# A Nanobody on an AraC/XylS-Type Domain, Residue by Residue

The target is an HTH araC/xylS-type domain-containing protein from Oscillospiraceae.

Target sequence: MFRKKRGINLSYPMQGFVCFSCLTYDAQPKTVKNKINKLCDEIGGEFRDALFEFVTTEKTVTEISLKHYVSETKLYNMRKKFYESWRM

Starting nanobody sequence: QVQLVESGGGLVQPGGSLRLSCVDSRSIISLYYNNWYRQAPGKERELVAALTRSGEAFYADSVKGRFTISRDNAKNTVYLQMRDLKPEDTAVYYCNLYNSRTRRSAPWGQGTQVTVSS

Co-folded model of the target and the binder:
């Protein structure tokens, strides 16, 4: 279930649309897939795989944090930036 | 073998309305994310509307306020109500059932053609 992410400078309807665009990654055209990967690379740096999994799956922040050795706070901050950068 | 079947497309004048339907006798649609995509000539397929399993809807900016996605669980049918149609809405529309756990969608149907022209 999608829930509004507090503190993100992006409208709730657009947060939802971005969320579903990423969750349905395998169904997206090449242009959208490239955008997702580019944003993950630019925002995540060495943690790009953690950010990628966080935005493209329904896994919890805790599961991603434990798997990738990235703090939950950093994951939330990277996702915030990902969402705010979508229209760029 | 049963696949997604989209219907309800057609030729309409600008400002007109259409309601698209999507059925799949093999799937319980409420267990999936229910989405509508469209593909205009010469363009990539794009997501236009998404419906959560709990029934919350999200839309591309280009269709917000004009399109409404919904689900009728009793009929196992997903709908896209389109109002105030514009020439740029001309496309083949595809329903999509997406399983986020397996990261797979059901096979794409043939889609339904929507043509908006005077």
């Amino acid at each position: 279930m999608f829930r509004k992410k507090r503190g993100i400078n992006l409208s709730y309807p657009m947060q939802g649309f971005v969320c579903f665009s990423c969750l349905t990654y395998d169904a997206q055209p090449k242009t959208v897939k490239n955008k997702i990967n580019k944003l993950c690379d630019e925002i995540g740096g060495e943690f790009r795989d953690a950010l990628f999994e966080f935005v493209t799956t329904e896994k919890t922040v805790t599961e991603i944090s434990l798997k990738h050795y990235v703090s939950e706070t950093k994951l939330y901050n990277m996702r915030k930036k990902f969402y705010e950068s979508w229209r760029m | 073998q049963v696949q997604l079947v989209e219907s309800g497309g057609g030729l309409v004048q600008p400002g007109g309305s259409l309601r698209l339907s999507c059925v799949d006798s093999r799937s319980i649609i409420s267990l999936y994310y229910n989405n509508w995509y469209r593909q205009a000539p010469g363009k990539e397929r794009e997501l236009v509307a998404a419906l959560t399993r709990s029934g919350e809807a999200f839309y591309a900016d280009s269709v917000k306020g004009r399109f409404t996605i919904s689900r009728d669980n009793a009929k196992n049918t997903v709908y896209l109500q389109m109002r105030d149609l514009k020439p740029e809405d001309t496309a083949v529309y595809y329903c999509n059932l997406y399983n986020s756990r397996t990261r797979r969608s059901a096979p794409w149907g043939q889609g339904t053609q929507v043509t908006v022209s005077s």

Everything said here about structure and binding is computed, resting on a model's own judgement of each interface and not on any measurement, so whether any of these designs really binds is unknown.

## CDR3 position 98 and its neighbours in CDR1 and CDR2

Problem: Residues are counted straight along each chain. The first working design is the starting nanobody, with a tyrosine at position 98 in CDR3. What happens if Y98D replaces that large aromatic side chain with a short, negatively charged one?

Solution: Y98D is predicted to be deleterious, so Y98 stays. In the working design, Y98 packs against the target's L23 and T24 and its side chain hydrogen-bonds to the backbone of L23. The model cannot place D98 with confidence, so no replacement contacts can be read. A likely reason is that a small charged group cannot supply the aromatic surface that L23 and T24 had.

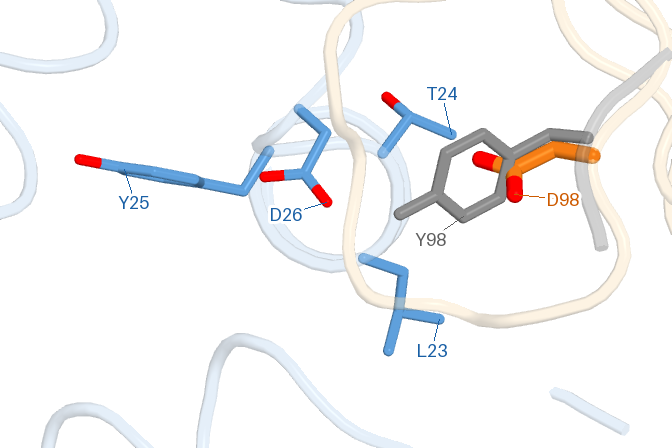
Close-up of Y98D laid onto the earlier design's pose, with the old side chain gray, the new one orange and the target's L23, T24, Y25 and D26 blue. The close-ups each come from a single predicted structure, whose polar contacts are dashed; the text follows the consensus of the predictions, so the two can differ.

Problem: Position 51 lies in CDR2. What does L51G do, stripping a greasy side chain down to nothing?

Solution: The predicted effect is positive, and G51 joins the working design. Neither L51 nor G51 holds a lasting contact with the target. The one recorded gain is nearby, where the binder's L47 now packs on the target's S21. That is thin evidence, and the contacts do not really explain the improvement.

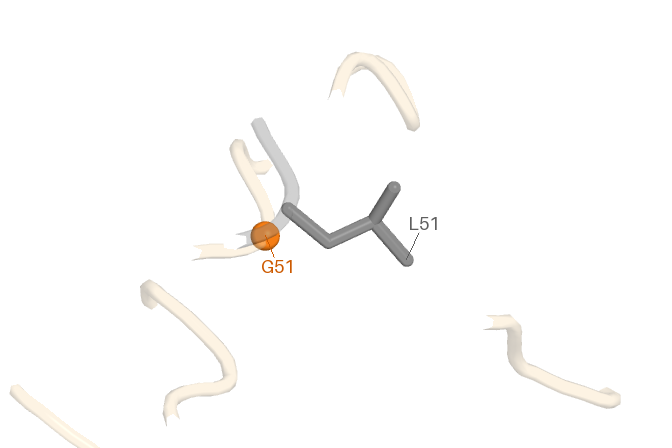
Close-up of L51G, with no target residue near enough to be drawn.

Problem: In CDR1, Y33L swaps an aromatic side chain that carries a hydroxyl for a smaller, purely greasy one. Does the binder miss the tyrosine?

Solution: Y33L comes out ahead in the prediction, and L33 is carried forward. Y33 packs on the target's F20 and L23 and hydrogen-bonds to E58, whereas L33 keeps only the packing on F20. Greasy leucine plausibly suits F20, but the list of contacts gets shorter, so it does not account for the gain.

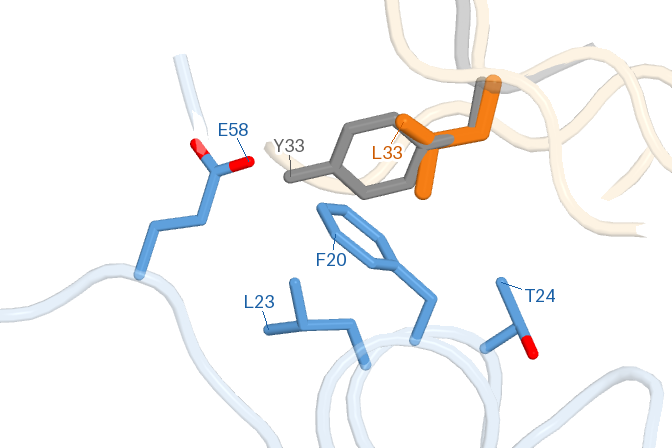
Close-up of Y33L with the target's F20, L23, T24 and E58.

Problem: Two positions along, N35F puts a bulky aromatic ring where a modest polar side chain sits. Is more surface better here?

Solution: No: this is a much poorer predicted binder, and N35 is kept. N35 only grazes the target's T24, while F35 packs on it properly. Elsewhere, however, the binder's Y37 loses its hydrogen bond to Q28, E44 loses one to the backbone of K30, and Y98 no longer packs on D26. The large ring may be disturbing its neighbours.

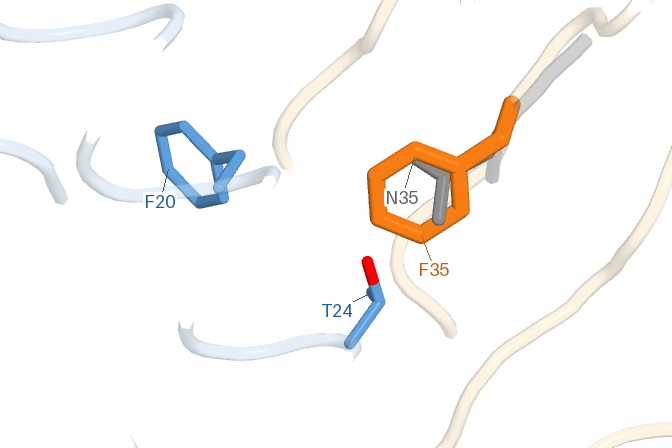
Close-up of N35F with the target's F20 and T24.

Problem: Four mutations now arrive together: L33F/A50G/Y59E/Y98S. Position 33 is in CDR1, 50 and 59 are in CDR2, and 98 is in CDR3. How does the working design take the whole set?

Solution: Badly, with binding predicted to be strongly diminished, and none of the four is kept. Before the change, L33 packs on the target's F20, Y98 packs on L23, T24, D26 and A27, A50 lightly touches F20 and Y59 lightly touches F17. Afterwards the model gives no trustworthy placement for any of the four new residues. The set loses aromatic surface at 98 and adds a charge at 59, but this variant cannot say which mutation does the harm.

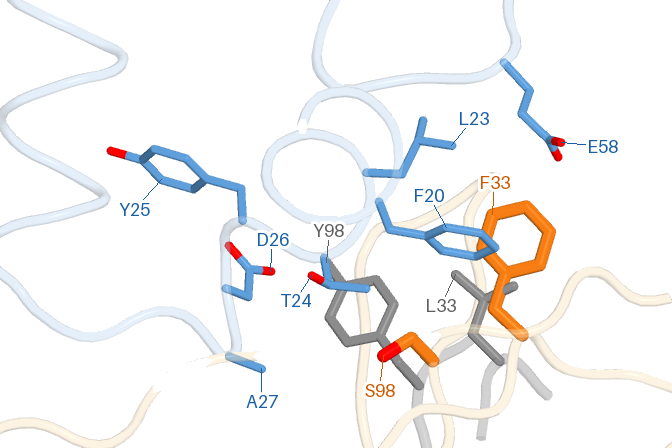
Close-up of Y98S and L33F with the target's F20, L23, T24, Y25, D26, A27 and E58.

Problem: Since D26 on the target is negatively charged, could a positive side chain do well at position 98? The variant is Y98K, alone.

Solution: Y98K is predicted to be strongly deleterious, and Y98 remains. The tyrosine's packing on L23, T24, D26 and A27 has no visible successor, because K98 is not placed reliably. The inference is that a possible attraction to D26 does not make up for the lost aromatic surface.

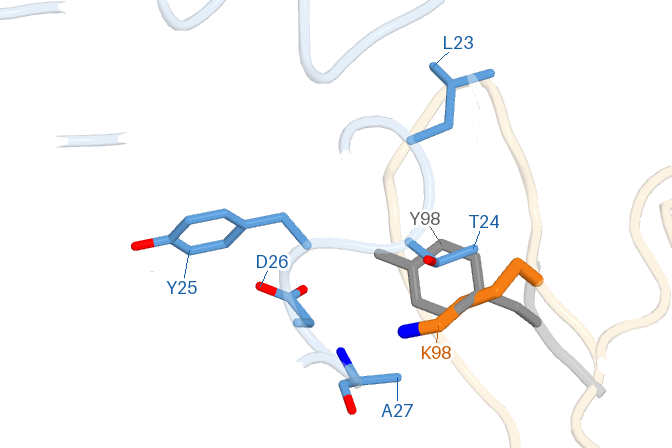
Close-up of Y98K with the target's L23, T24, Y25, D26 and A27.

## Around E58 and D26

Problem: R53 is a positively charged CDR2 residue. What does the binder pay for R53Y, which removes the charge and brings in an aromatic ring?

Solution: Next to nothing: the predicted effect is neutral, and the working design keeps R53. The arginine forms a salt bridge with the target's E58, while Y53 merely brushes it. At the same time, the binder's R103 gains a salt bridge with D26, which may offset the loss.

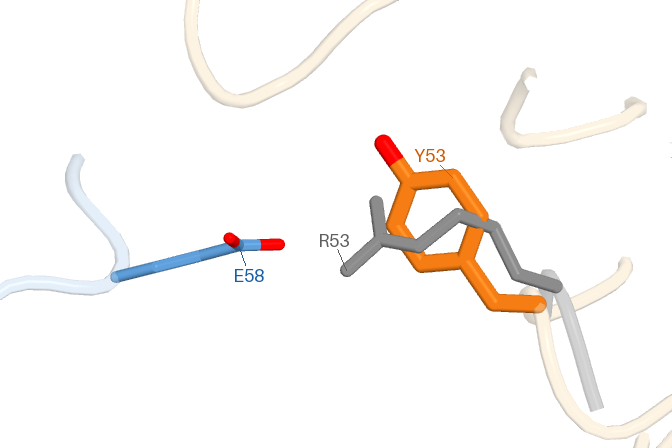
Close-up of R53Y with the target's E58.

Problem: The next variant combines R53H/E56L in CDR2 with N96Y/R103D in CDR3. Two of these mutations alter or remove a charge, one reverses a charge, and one adds an aromatic ring. What is the net result?

Solution: The variant falls far behind in the prediction, and all four mutations are dropped. H53 has no lasting contact in place of the salt bridge to E58. L56 barely meets Y12, which E56 both packs on and hydrogen-bonds to. D103 loses the packing on T57. Y96 does gain packing on T24 and A27, and the binder's Y37 gains a hydrogen bond to T24, but Y98 lets go of D26 and A27, and E44 loses its bond to the K30 backbone. Lost charge pairing and polar contact may contribute, though the blame cannot be divided.

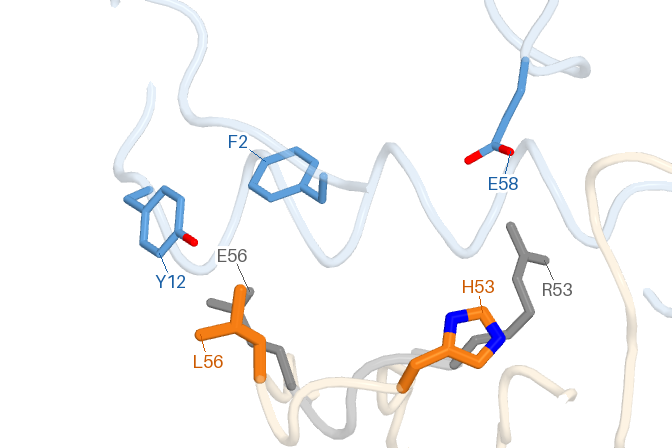
Close-up of E56L and R53H with the target's F2, Y12 and E58.

Problem: Position 33 in CDR1 holds leucine in the working design. Would L33D, with its negative charge, be tolerated?

Solution: L33D is a far poorer predicted binder, and L33 stays. L33 packs on the target's F20, which D33 hardly reaches. Other contacts go too: the R53 salt bridge with E58, the E56 hydrogen bond to Y12, and the Y98 packing on D26. New packing of E56 on M1 is the only gain. A charged side chain is probably a poor partner for the greasy ring of F20.

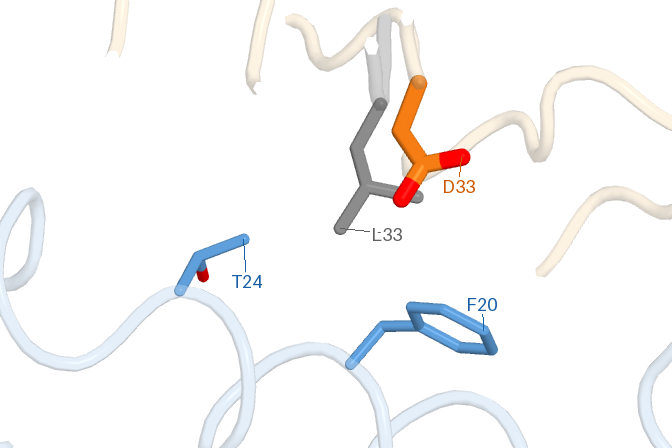
Close-up of L33D with the target's F20 and T24.

Problem: R103 is a long, positively charged residue in CDR3. What follows from R103S, which leaves a small, neutral, polar side chain?

Solution: R103S is predicted to boost binding, and S103 enters the working design. The arginine's packing on T57 gives way to faint touches on D26, T56 and T57. Around it, though, Y98 gains a side-chain hydrogen bond to the backbone of D26, and S105 packs on D26 and bonds to it through its own backbone. The smaller residue may let CDR3 settle closer to D26.

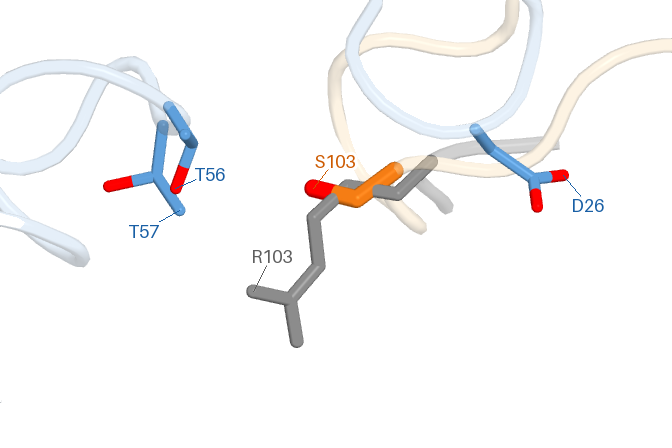
Close-up of R103S with the target's D26, T56 and T57.

## CDR3 over D26 and A27

Problem: N35F/Y98A/R104K/S105T touches CDR1 once and CDR3 three times. Can changes elsewhere make up for shrinking position 98 to alanine?

Solution: This combination is predicted to be strongly deleterious and is set aside. A98 only skims L23 and T24, losing Y98's contacts with D26 and A27. T105 holds on to D26, even adding a side-chain hydrogen bond, and F35 packs on T24, while K104 grazes D26 just as R104 does. The binder's R53 loses its salt bridge with E58. The loss of aromatic surface at 98 is a plausible factor, but N35F also fares far worse by itself in an earlier working design, so the cause stays shared.

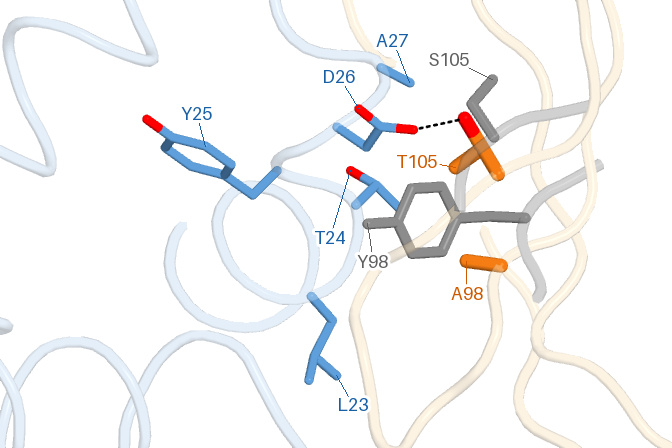
Close-up of Y98A and S105T with the target's L23, T24, Y25, D26 and A27.

Problem: If position 98 favors an aromatic residue, is a bigger one better? The variant is Y98W alone, in a design that still has L33.

Solution: Not here: Y98W comes out far behind in the prediction, and Y98 is retained. W98 still packs on L23 and T24 but loses D26 and A27. S105 also gives up its backbone hydrogen bond to D26 and its packing on D26 and A27, while Y37 gains a hydrogen bond to T24. The larger side chain may crowd this arrangement of the loop.

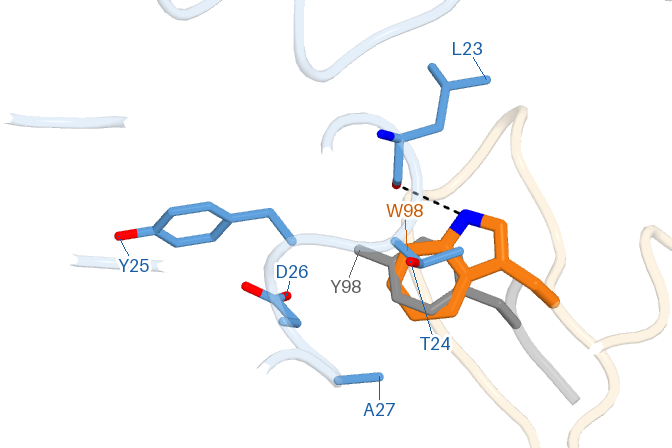
Close-up of Y98W with the target's L23, T24, Y25, D26 and A27.

Problem: What if tyrosine returns to position 33 alongside three polar changes, as L33Y/S54D/E56Q/R104Q?

Solution: Binding is predicted to be greatly diminished, and the working design is unchanged. Y33 does well on paper, packing on F20 and E58 and hydrogen-bonding to E58. Q56 shifts toward F2, keeping a hydrogen bond to Y12 but not the packing. D54 only brushes M1, as S54 does, and Q104 loses a faint touch on D26. S105 loses its hold on D26 and A27. That last loss may matter, but no single mutation can be blamed.

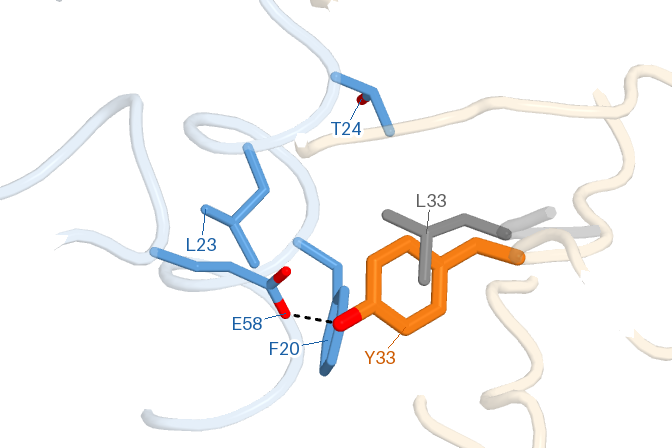
Close-up of L33Y with the target's F20, L23, T24 and E58.

Problem: S105 is a small polar residue in CDR3. How does S105L, larger and greasy, compare?

Solution: S105L is a much poorer predicted binder, so S105 stays. The serine's backbone hydrogen bond to D26 and its packing there vanish, and L105 packs on A27 alone. Y98 also leaves D26 and A27, bonding to the L23 backbone instead. Leucine is plausibly a bad match for the charged D26.

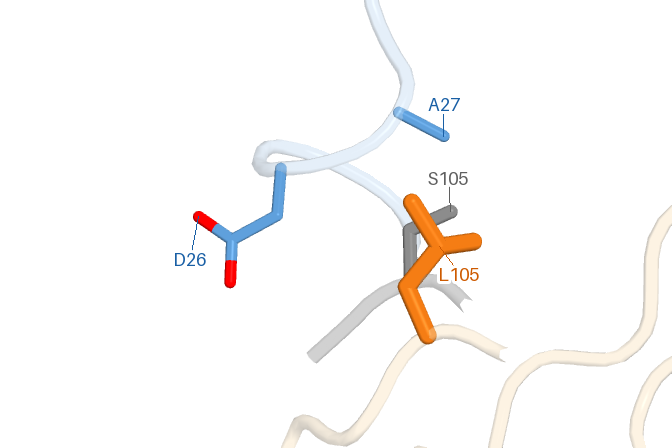
Close-up of S105L with the target's D26 and A27.

Problem: L33Y/N34P/A57G/Y98W pairs tyrosine at 33 with tryptophan at 98, and adds changes at 34 in CDR1 and 57 in CDR2. Does the company alter the result?

Solution: This variant is predicted to be beneficial, and all four mutations are carried forward. Y33 packs on F20 and E58 and hydrogen-bonds to E58. W98 packs on L23, T24 and E58 and bonds to the L23 backbone. S105 keeps its backbone bond to D26 and adds a side-chain one, and Y37 gains a bond to T24 and packing on A27. The R53 salt bridge with E58 is lost. Positions 34 and 57 have no lasting target contact before or after. Two aromatic residues meeting at E58 may support each other, but only the set as a whole earns the credit.

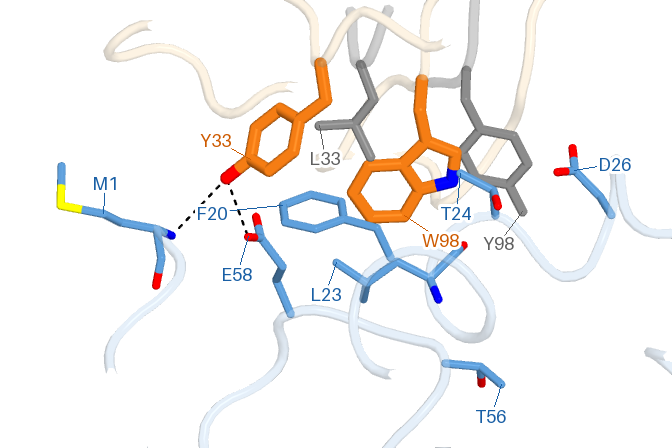
Close-up of Y98W and L33Y with the target's M1, F20, L23, T24, D26, T56 and E58.

## CDR2 on the aromatic patch, with CDR3 alongside

Problem: F58 in CDR2 is fully greasy. Does F58Y, which adds just one hydroxyl, matter?

Solution: It does: F58Y is predicted to be deleterious, and F58 is kept. Y58 still packs on F2, P13, G16, F17 and F20 but loses Y12. The binder's E56 loses both its hydrogen bond to Y12 and its packing there. The added polar group probably suits this greasy pocket less well.

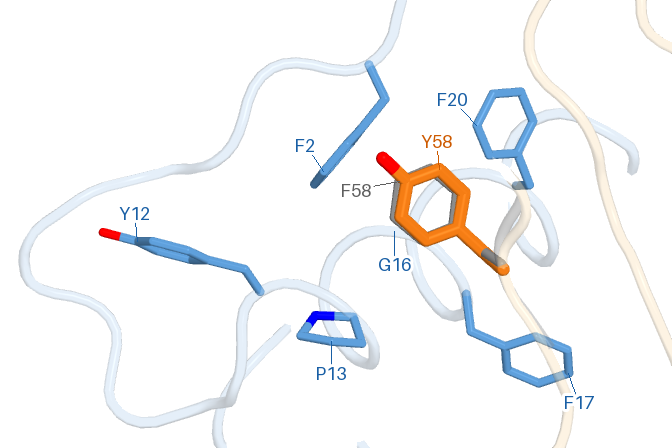
Close-up of F58Y with the target's F2, Y12, P13, G16, F17 and F20.

Problem: Position 51 is now glycine. What does G51A, the smallest possible step up in side chain, change?

Solution: The outcome is about level, so G51 remains. Both residues barely reach the target's F20. L47 gains packing on F20 while E44 loses a hydrogen bond to the K30 backbone, a trade that fits a neutral prediction.

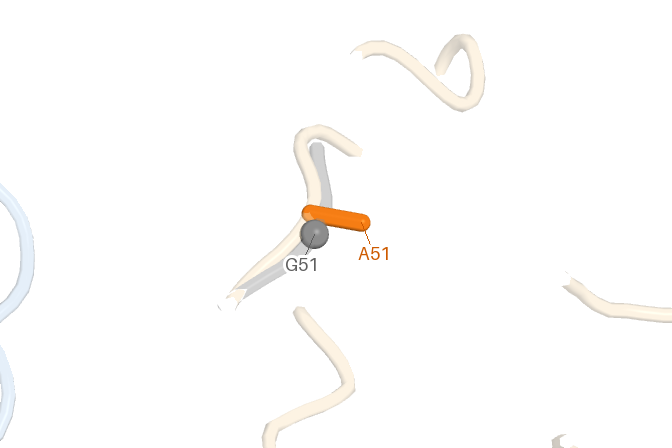
Close-up of G51A, with no target residue near enough to be drawn.

Problem: S100 in CDR3 is small and polar. S100T keeps the hydroxyl and adds a methyl group. Is that harmless?

Solution: Far from it: the predicted effect is strongly negative, and S100 stays. T100 gains a hydrogen bond to E58 where S100 only grazes it. Yet W98 no longer packs on E58, and S105 loses both hydrogen bonds to D26. Even slight extra bulk may upset this crowded loop.

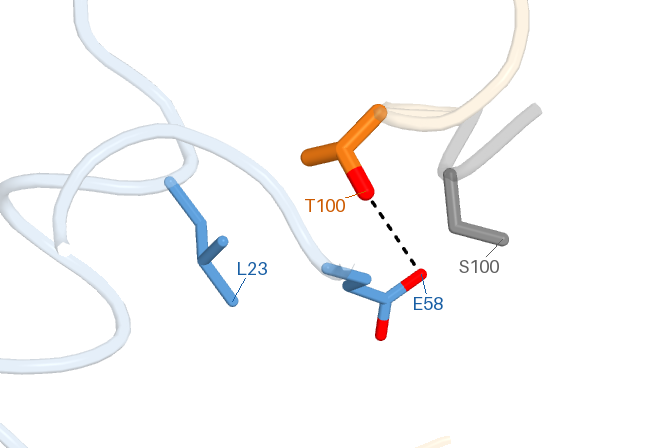
Close-up of S100T with the target's L23 and E58.

Problem: G51Y/E56N in CDR2 joins S100N/S105F in CDR3, enlarging three of the four side chains. Can the interface absorb them?

Solution: The variant is predicted to bind far less well, and none of its mutations is adopted. E56 holds Y12 and S105 holds D26 in the working design, but the model places none of the four new residues reliably. Added bulk may be the trouble, though the mutations cannot be told apart.

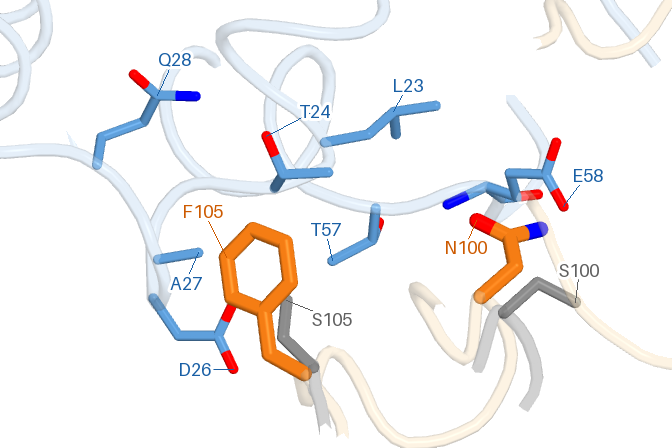
Close-up of S105F and S100N laid onto the earlier design's pose, with the target's L23, T24, D26, A27, Q28, T57 and E58.

The overall best is therefore the working design that arises with L33Y/N34P/A57G/Y98W. Against the start it carries N34P, L51G, A57G, Y98W and R103S, with position 33 back at tyrosine, and it is predicted to be a far better binder.

Final nanobody sequence: QVQLVESGGGLVQPGGSLRLSCVDSRSIISLYYPNWYRQAPGKERELVAAGTRSGEGFYADSVKGRFTISRDNAKNTVYLQMRDLKPEDTAVYYCNLWNSRTSRSAPWGQGTQVTVSS

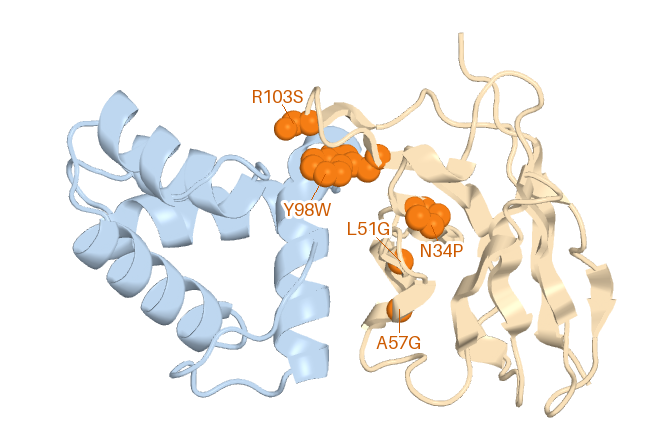
The whole final complex, with the target pale blue, the binder pale orange and the side chains that differ from the start shown as orange spheres.

## What this target wants from a binder

The predictions favor a greasy CDR2 anchor: phenylalanine at binder position 58, set among the target's F2, Y12, P13, G16, F17 and F20, where even an added hydroxyl costs something. E56 beside it holds Y12. Its replacements fail only in groups, so keeping it is a cautious choice.

Position 98 calls for a large aromatic side chain against L23 and T24. Aspartate and lysine each fail alone, and serine and alanine fail in company. Tryptophan depends on context, doing poorly alone with L33 but well in the set that includes Y33. Position 33 accepts leucine or tyrosine over F20, depending on the rest of the design, and aspartate is best avoided.

Near D26 and E58, small polar residues do best: serine at 100, 103 and 105. Threonine at 100 and leucine at 105 are each strongly disfavored. The R53 salt bridge with E58 looks dispensable, since tyrosine there is neutral and the best design does without that contact. Position 51 favors a very small residue, and position 35 does not welcome phenylalanine.

The framework residues Y37, E44, L47 and D61 also touch the target in the final model, but no variant changes them, so their importance is untested. The broader lesson is to judge a mutation by what its neighbours keep as well as by the contacts it gains.